Binder mutations at the surface of a Nonomuraea STAS domain

The starting design is a 93-residue minibinder that presents a strand and a helix to its target, a STAS domain-containing protein from an unclassified Nonomuraea. All structures and binding outcomes described here are computational predictions, not experimental measurements.

Target sequence: MQLSVRLVPVGDTTLVIALAGELDPTTGPVLAAFLDPLPHSRVKYVVVAAGDLWFCDLNGLHQLAATHQAMQAKGGHLAVAEARPPLCRLIELMTEHARTAIPVFATMPDALADTDVEIYEATTPIRPVPRHLPRLRGARFPRTARKSHDR

Starting design: GEVELEFRLENSASASKVFSELIDEYEDDPELREEFSEGAKEFEKAFKNTKVTIELEFDEEADEEESIASARLLVEYLLEVFPSMARRAAAAQ

Here is the predicted structure of the unmutated complex.
């Protein structure tokens, strides 16, 4: 009944979308809103981190497949990483019946290795599967103007 | 079940304030900043009865140039997400 969406831009053309919770008719429109801009964006590679995605209905899967096809039109792809067994089976069935083959990877590092990410040389945010990725919070500074925002 | 949209950023600032700071830091454009602020407001209204947690993260160890590029990508992307979310929320009601 909840959907958590985390956005992690990686490099110039890769976007990680980590999904946690449930994709159903109530939350599907939220996912759709995040997917709608992708065909017209600079993003070529989408990695959906699905390790905490407990439920995904067929409409949710079709949205991912449509986005995958849009990324392929740009020379990229959408991949699903760390999917739980029910989602893996749904993707397998879709591949068999609709000839749409979304790449599935067991781990985030494997999924990112199949993209244009050049951040390997620094610190890959997925390379210990971080829940501690830096944010504006990590760069937060005390602010004195209108005390309601950080520097 | 019921879904409640909850917009959550890494700090305690509201979504509109964080997006304004991103714009101010990486693009000095008052019109873009106002557009972001209005988009975040509509986002919160559109999903008031639907709970969704949205979190934004950046790579702490990226250098300054990479951080600016990532922030710009995210800003440009979110500018299109907010109106789409408002449309999708309205259609779902």
């Amino acid at each position: 009944m909840q959907l958590s969406v985390r956005l992690v831009p990686v490099g110039d053309t890769t976007l990680v979308i980590a999904l946690a919770g449930e994709l159903d008719p109530t939350t599907g429109p939220v996912l759709a809103a995040f997917l709608d801009p992708l065909p017209h964006s600079r993003v070529k590679y989408v990695v959906v981190a699905a390790g905490d995605l407990w439920f995904c209905d067929l409409n949710g899967l079709h949205q991912l497949a449509a986005t995958h096809q849009a990324m392929q039109a740009k020379g990229g792809h959408l991949a699903v990483a760390e999917a739980r067994p029910p989602l893996c089976r749904l993707i397998e069935l879709m591949t068999e019946h609709a000839r749409t083959a979304i790449p599935v990877f067991a781990t985030m590092p494997d999924a990112l290795a199949d993209t244009d990410v050049e951040i390997y040389e620094a610190t890959t945010p997925i390379r210990p599967v971080p829940r501690h990725l830096p944010r504006l919070r990590g760069a937060r500074f005390p602010r004195t103007a209108r005390k309601s925002h950080d520097r | 079940g019921e879904v409640e949209l909850e917009f959550r950023l890494e700090n305690s600032a509201s979504a509109s304030k964080v997006f304004s700071e991103l714009i101010d830091e990486y693009e000095d454009d008052p019109e873009l900043r106002e557009e972001f602020s209005e988009g975040a407001k509509e986002f919160e209204k559109a999903f008031k009865n639907t709970k969704v947690t949205i979190e934004l993260e950046f790579d702490e160890e990226a250098d300054e140039e990479e951080s600016i590029a990532s922030a710009r990508l995210l800003v440009e992307y979110l500018l299109e997400v907010f109106p789409s979310m408002a449309r999708r929320a309205a259609a779902a009601q």

The binder's second strand pairs with a target strand, with T53, E55 and E57 making backbone hydrogen bonds to target L3, V5 and L7. Its third helix lies across target A33, F34 and P37, and binder E76 and R88 form salt bridges with target R42 and D36, respectively. Each variant adds binder mutations to the working design, the best so far, and is compared with it.

Problem 1. Binder Y77 sits against target L7, L15, F34, P37 and L38 and hydrogen-bonds to the F34 backbone. Binder R88 touches target P29, A32 and A33 and pairs with D36. What do Y77F and R88D do? Solution. The variant ranks lower. F77 retains most of the packing but lacks the hydrogen bond, D88 has no lasting contact, and the binder shifts, losing some strand pairing. Either lost polar link could be responsible.

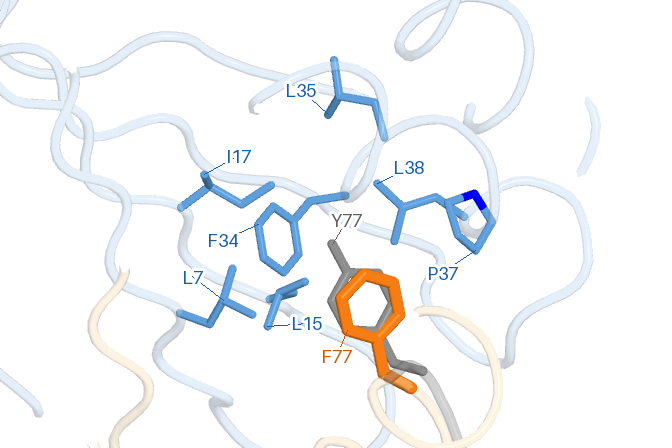
Y77F near target L7, L15, F34 and L38, with the old side chain gray, the new one orange and target residues blue. In every panel, a dashed line is a polar contact in that particular model; the text counts only contacts that most of the models share.

Problem 2. Binder E2 has no regular target contact, T53 pairs with target L3 and V5 and touches S4, and L78 grazes target L7. How does a variant with E2L, T53A and L78F fare? Solution. It ranks far lower, with no reliable binding arrangement. Alanine favors strands less than threonine does, which may weaken the pairing, though the other mutations could also contribute.

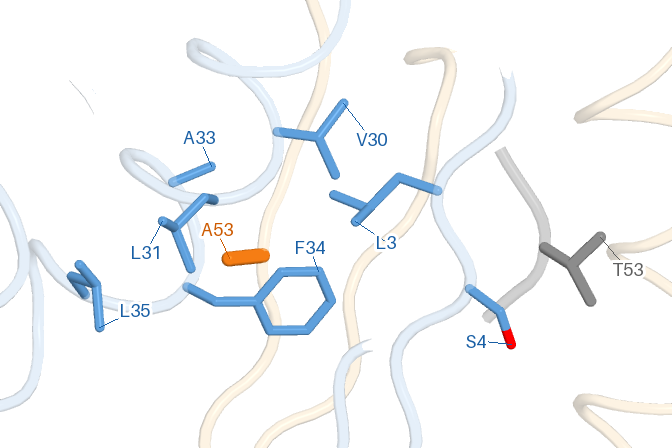
T53A, overlaid on the earlier pose, near target L3 and S4.

Problem 3. Y77D and L78D replace the tyrosine beside target L7, L15 and F34, and the leucine that brushes L7. What is the predicted effect? Solution. It is strongly negative, and the binder cannot be placed with confidence. Burying carboxylates among nonpolar groups is costly, a plausible explanation here.

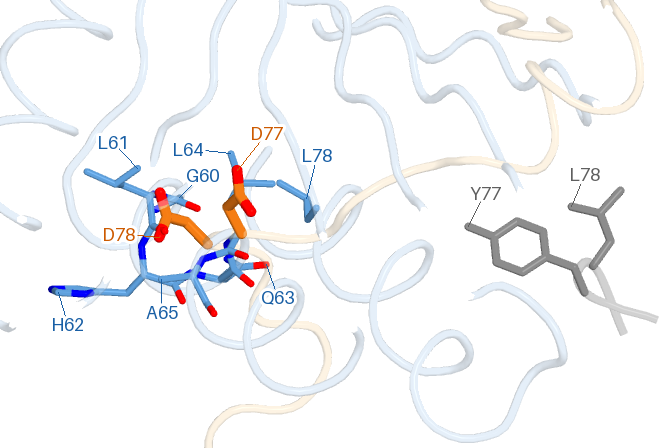
Y77D and L78D, overlaid on the earlier pose, with target L61, H62 and L64.

Problem 4. Binder Y77 occupies the patch around target L15 and F34, while E80 rests on target P37. What follows from Y77K with E80D? Solution. By the model, this variant is much less likely to bind, and no dependable pose emerges. Lysine probably replaces the ring poorly, and aspartate is less suited to a helix than glutamate.

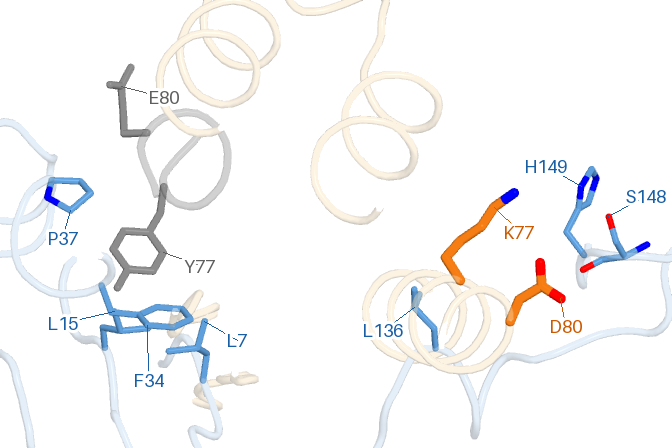
Y77K and E80D, overlaid on the earlier pose, with target L7, L15, F34 and P37.

Problem 5. Binder F47 contacts target V30, and S70 contacts target P9. How do F47L and S70N affect the complex? Solution. They are predicted to destabilize it severely, leaving the binder's position uncertain. Leucine may fill less space than the ring, and asparagine is a weak helix former, but their effects cannot be separated.

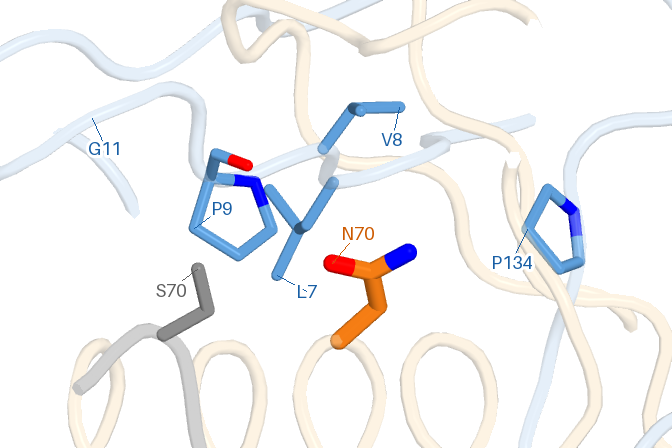
S70N, overlaid on the earlier pose, near target V8, P9 and G11.

Problem 6. Binder L56 touches target L7. E57 pairs with that residue's backbone, contacts target V8 and R135, and forms a salt bridge with R6. Y77 covers target L15 and F34. Where does the combination L56F, E57R and Y77R rank? Solution. It ranks far lower and yields no trustworthy pose. R57 would face target arginines and R77 a nonpolar patch, so either new charge could be the cause.

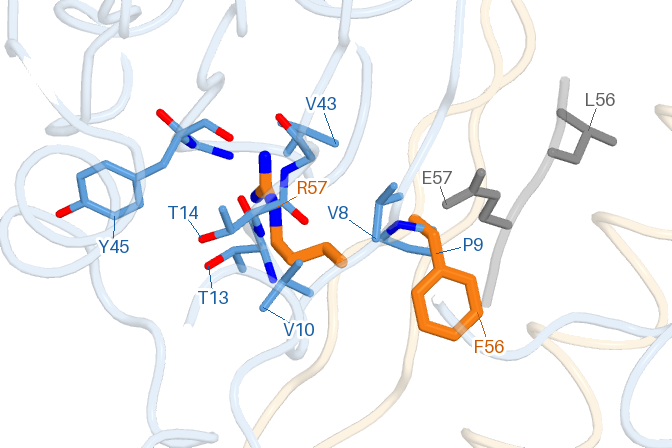
E57R and L56F, overlaid on the earlier pose, with target V8, P9 and V10.

Problem 7. In the pairing strand, binder K51 lies against target Q2, and F58 against target P9. What happens with K51G and F58L? Solution. The pair is predicted to be highly deleterious, with no convincing placement. Glycine may loosen one end of the strand while leucine reduces packing at the other. The starting design remains the working design.

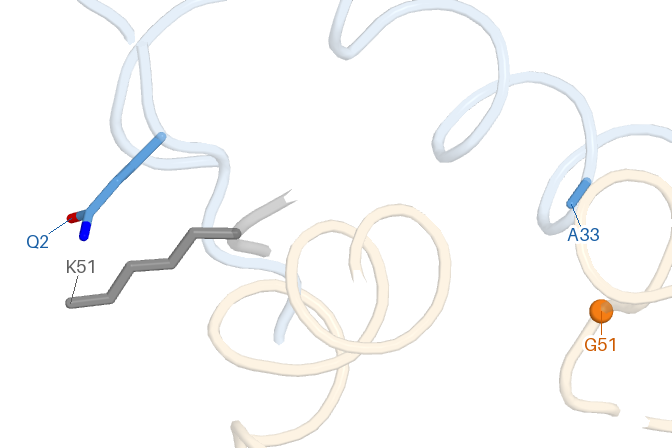
K51G, overlaid on the earlier pose, with target Q2 and A33.

Problem 8. Binder E60, in a loop, touches target P134, and S70, in the third helix, touches target P9. What do E60P and S70H bring? Solution. The variant ranks higher and becomes the working design. In a shifted pose, P60 makes no persistent contact, while H70 lies against target P9 and V10 and hydrogen-bonds to the backbone of P9 and G11. Histidine's reach seems to suit this loop, although proline may also help by stiffening the binder.

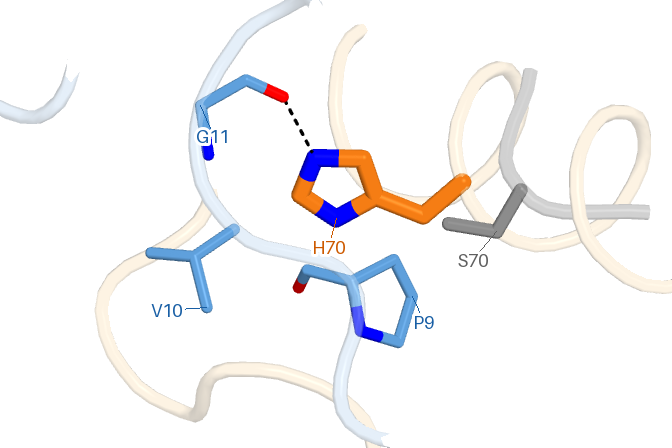
S70H beside target P9, V10 and G11.

Problem 9. Binder K51 now pairs with the backbone of target M1 and L3 and touches Q2. E57 pairs with target L7, touches V8 and forms a salt bridge with R6. What is expected of K51D with E57V? Solution. The predicted effect is strongly negative. The binder moves, and D51 keeps only its Q2 contact. V57 preserves the backbone pairing and touches R6 and V8, but cannot balance the arginine's charge, which may contribute.

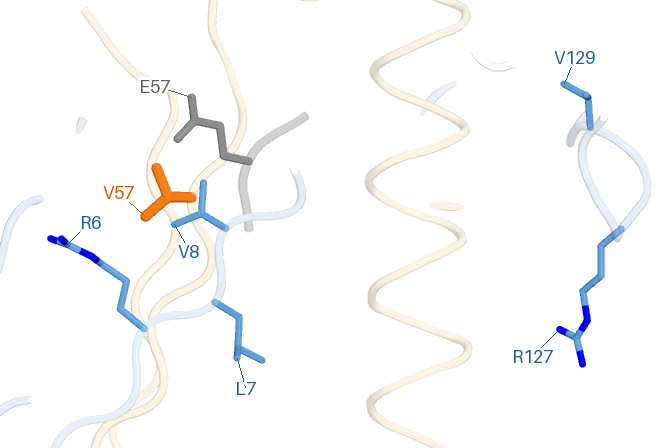
E57V beside target R6, L7 and V8.

Problem 10. Binder I54 meets target F34, and E80 meets target P37. How does the complex respond to I54V and E80L? Solution. These mutations are predicted to stabilize it, and both enter the working design. As the pose adjusts, V54 touches target V5 as well as F34, and L80 lies against target H40 and S41. The smaller valine may let the strand settle, and leucine offers nonpolar packing without a charge. Neither is tested alone.

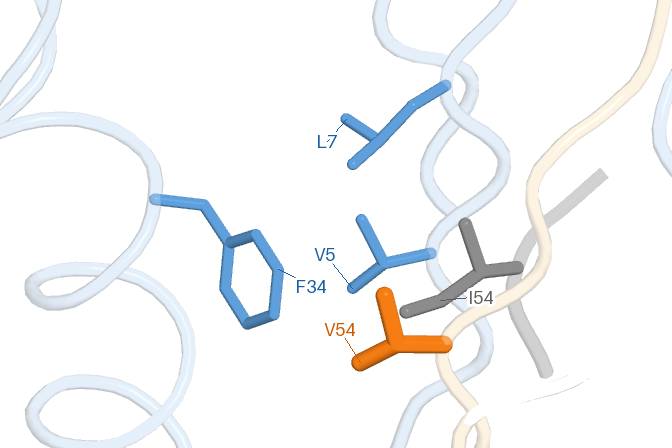
I54V with target V5, L7 and F34.

Problem 11. Binder R8 has no consistent target contact, while Y77 touches target L15 and L38 and hydrogen-bonds to the F34 backbone. How do R8E and Y77M compare with the working design? Solution. The variant ranks far lower. E8 reaches target L133 and M77 keeps both leucine contacts, but the hydrogen bond to F34 is gone, and the shifted binder loses another between H70 and target V10. Every replacement tried for Y77 gives up its hydroxyl-bearing ring, suggesting that nonpolar packing alone is insufficient.

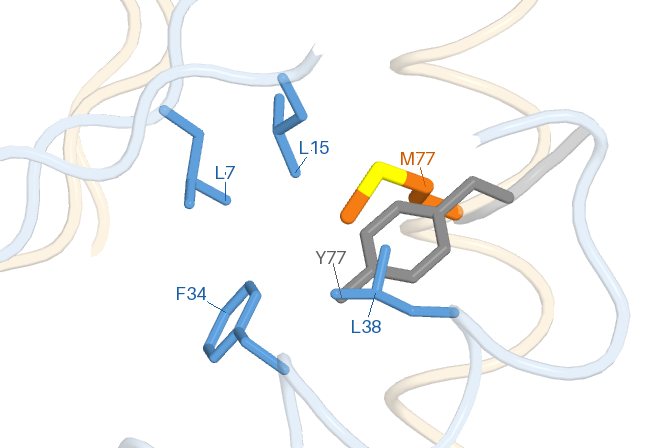
Y77M near target L7, L15, F34 and L38, with the old binder overlaid on the new pose.

Problem 12. Binder T50 contacts target T27 and V30, while D59 only skims target V8, L133 and L136. What comes of T50L and D59L in these loops? Solution. The pair is predicted to be neutral and is not kept. The pose changes, with L50 moving to target T26 and L59 settling against target V8 and V10. Gains and losses may cancel, and binder E66 also comes near the like-charged target E118.

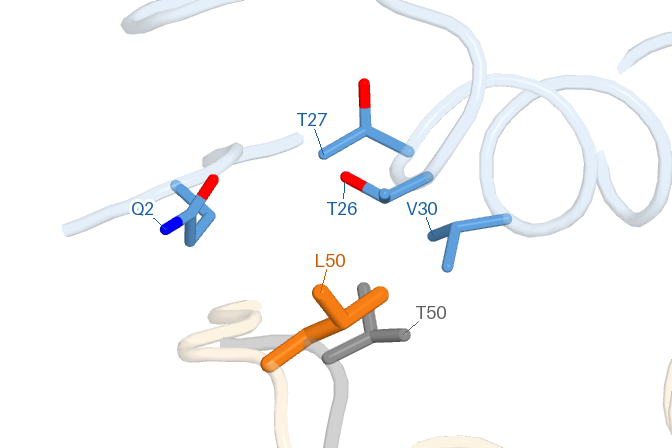
T50L with target T26, T27 and V30.

Problem 13. Binder V18 has no stable target contact, K51 touches target M1 and Q2 and pairs with Q2 and L3, and D59 lightly brushes target V8, L133 and L136. What do V18I, K51D and D59L do together? Solution. By the model, the variant is more likely to bind, so all three are carried forward. I18 stays off the interface. In a shifted pose, D51 keeps the pairing and adds hydrogen bonds to target Q2 and the M1 backbone, while L59 packs against target V8 and V10. Securing both ends of the strand may help, but K51D and D59L each appear earlier without a gain, so context seems to matter.

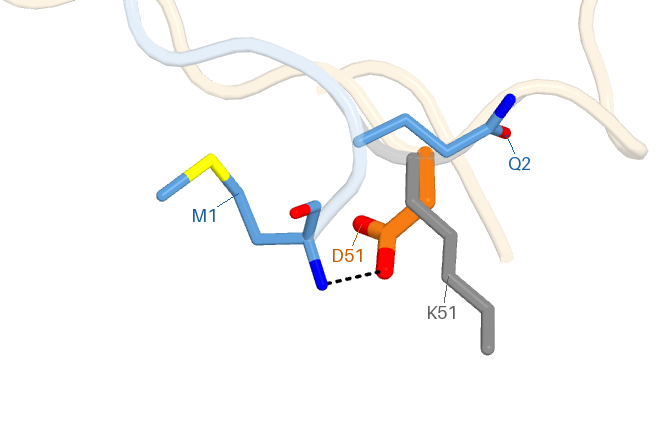
K51D beside target M1 and Q2, with the old binder overlaid on the new pose.

Problem 14. Binder F7 rests against target F141 and R146, and A40 makes no regular target contact. What is the effect of F7Y with A40N? Solution. It is predicted to be negative. Y7 keeps only F141, N40 gains no partner, and the salt bridge between binder E55 and target R6 disappears. The added hydroxyl may fit poorly, or asparagine may weaken its helix.

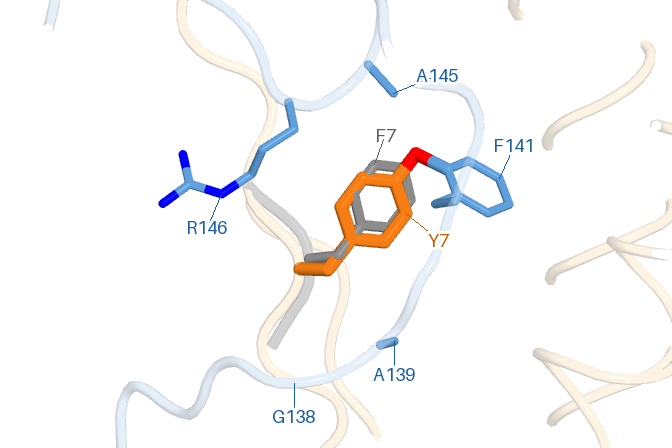
F7Y near target F141, A145 and R146.

Problem 15. Binder S20 and V75 lack steady target partners, while E57 pairs with target L7 and touches V8. How do S20R, E57V and V75A fare? Solution. Together they are predicted to be highly deleterious. R20 and A75 find no partners, and V57 keeps its pairing and adds contact with target R6. The binder shifts, however, and D51 loses its hold on target M1. E57 has no salt bridge in this working design, so losing that bond cannot be the general explanation for the E57V results.

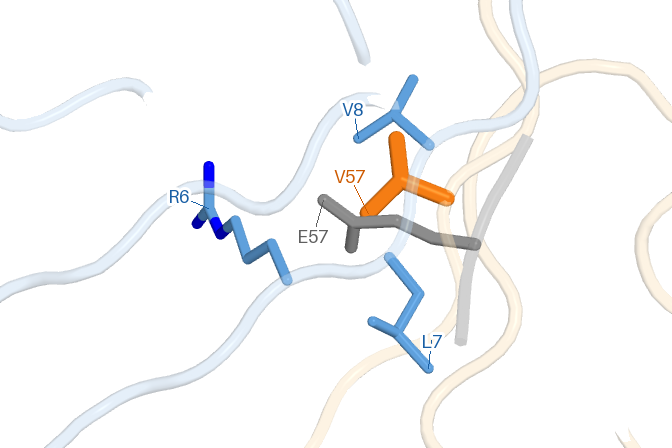
E57V near target R6, L7 and V8, with the old binder overlaid on the new pose.

Problem 16. Binder T50 touches target T27 and V30, L56 touches target L7, and S84 touches target P37 and hydrogen-bonds to the A33 backbone. Where do T50L, L56F and S84R place the variant? Solution. It ranks about level, and the working design stands. L50 moves to target T26, F56 adds contact with target F34, and R84 keeps P37 but loses the hydrogen bond. The shifted binder apparently trades packing, since M85 gains target F34 while binder L5 loses it.

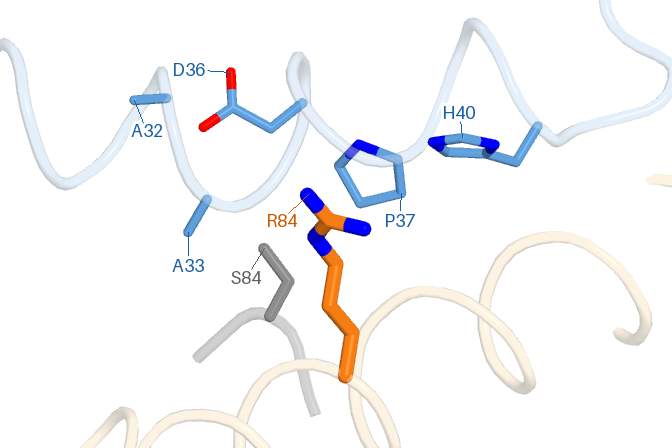
S84R near target A33, D36 and P37.

Problem 17. Binder A15 has no lasting target contact, and E57 lies along target L7 and V8. What results from A15E with E57V? Solution. The mutations are predicted to destabilize the complex greatly. E15 gains no partner, and V57 again touches target R6 and V8 and pairs with L7. In the altered pose, binder D28 forms a salt bridge with target R143, but packing on target V30, A33 and F34 is reduced. E57V is common to variants 9, 15 and 17, making it the likely cause, though its local contacts do not explain why.

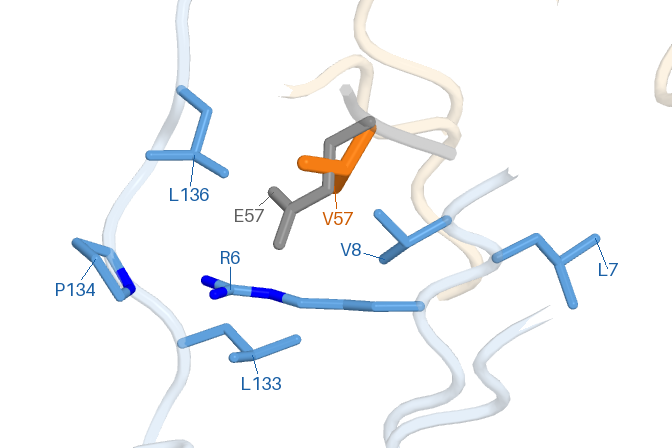
E57V with target R6, L7, V8 and L136.

The best design overall is variant 13, which carries V18I, K51D, I54V, D59L, E60P, S70H and E80L. It ranks far higher than the start, and its interface is predicted with confidence.

Final design: GEVELEFRLENSASASKIFSELIDEYEDDPELREEFSEGAKEFEKAFKNTDVTVELEFLPEADEEESIAHARLLVEYLLLVFPSMARRAAAAQ

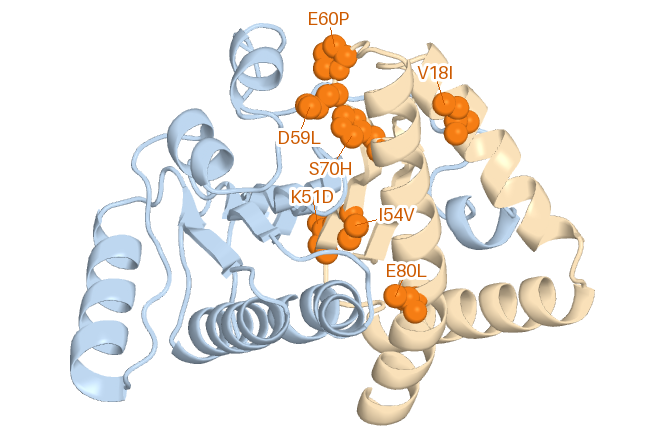
The final complex, with the target pale blue, the binder pale orange and side chains that differ from the start as orange spheres.

Against this target, the predictions favor a binder strand, positions 51 to 57, paired with target Q2 through L7. The best design has a hydrogen-bonding aspartate at 51, a compact valine at 54, glutamates at 55 and 57 near target R6, and nonpolar F58 and L59 over target V8 to V10. On the third helix, the predictions favor histidine at 70 to reach the target loop backbone, tyrosine at 77 to combine packing with a hydrogen bond to target F34, and leucine at 80 against target P37, H40 and S41. Binder E76 and R88 supply charges opposite target R42 and D36, while binder F7, F43 and F47 add aromatic packing.

The predictions disfavor replacing Y77, especially with a charged residue, and putting valine or arginine at 57. Variants with alanine at 53 or glycine at 51 also rank far lower. Because every mutation is tested alongside others, these preferences are inferences, best supported at positions 57 and 77, where the pattern repeats.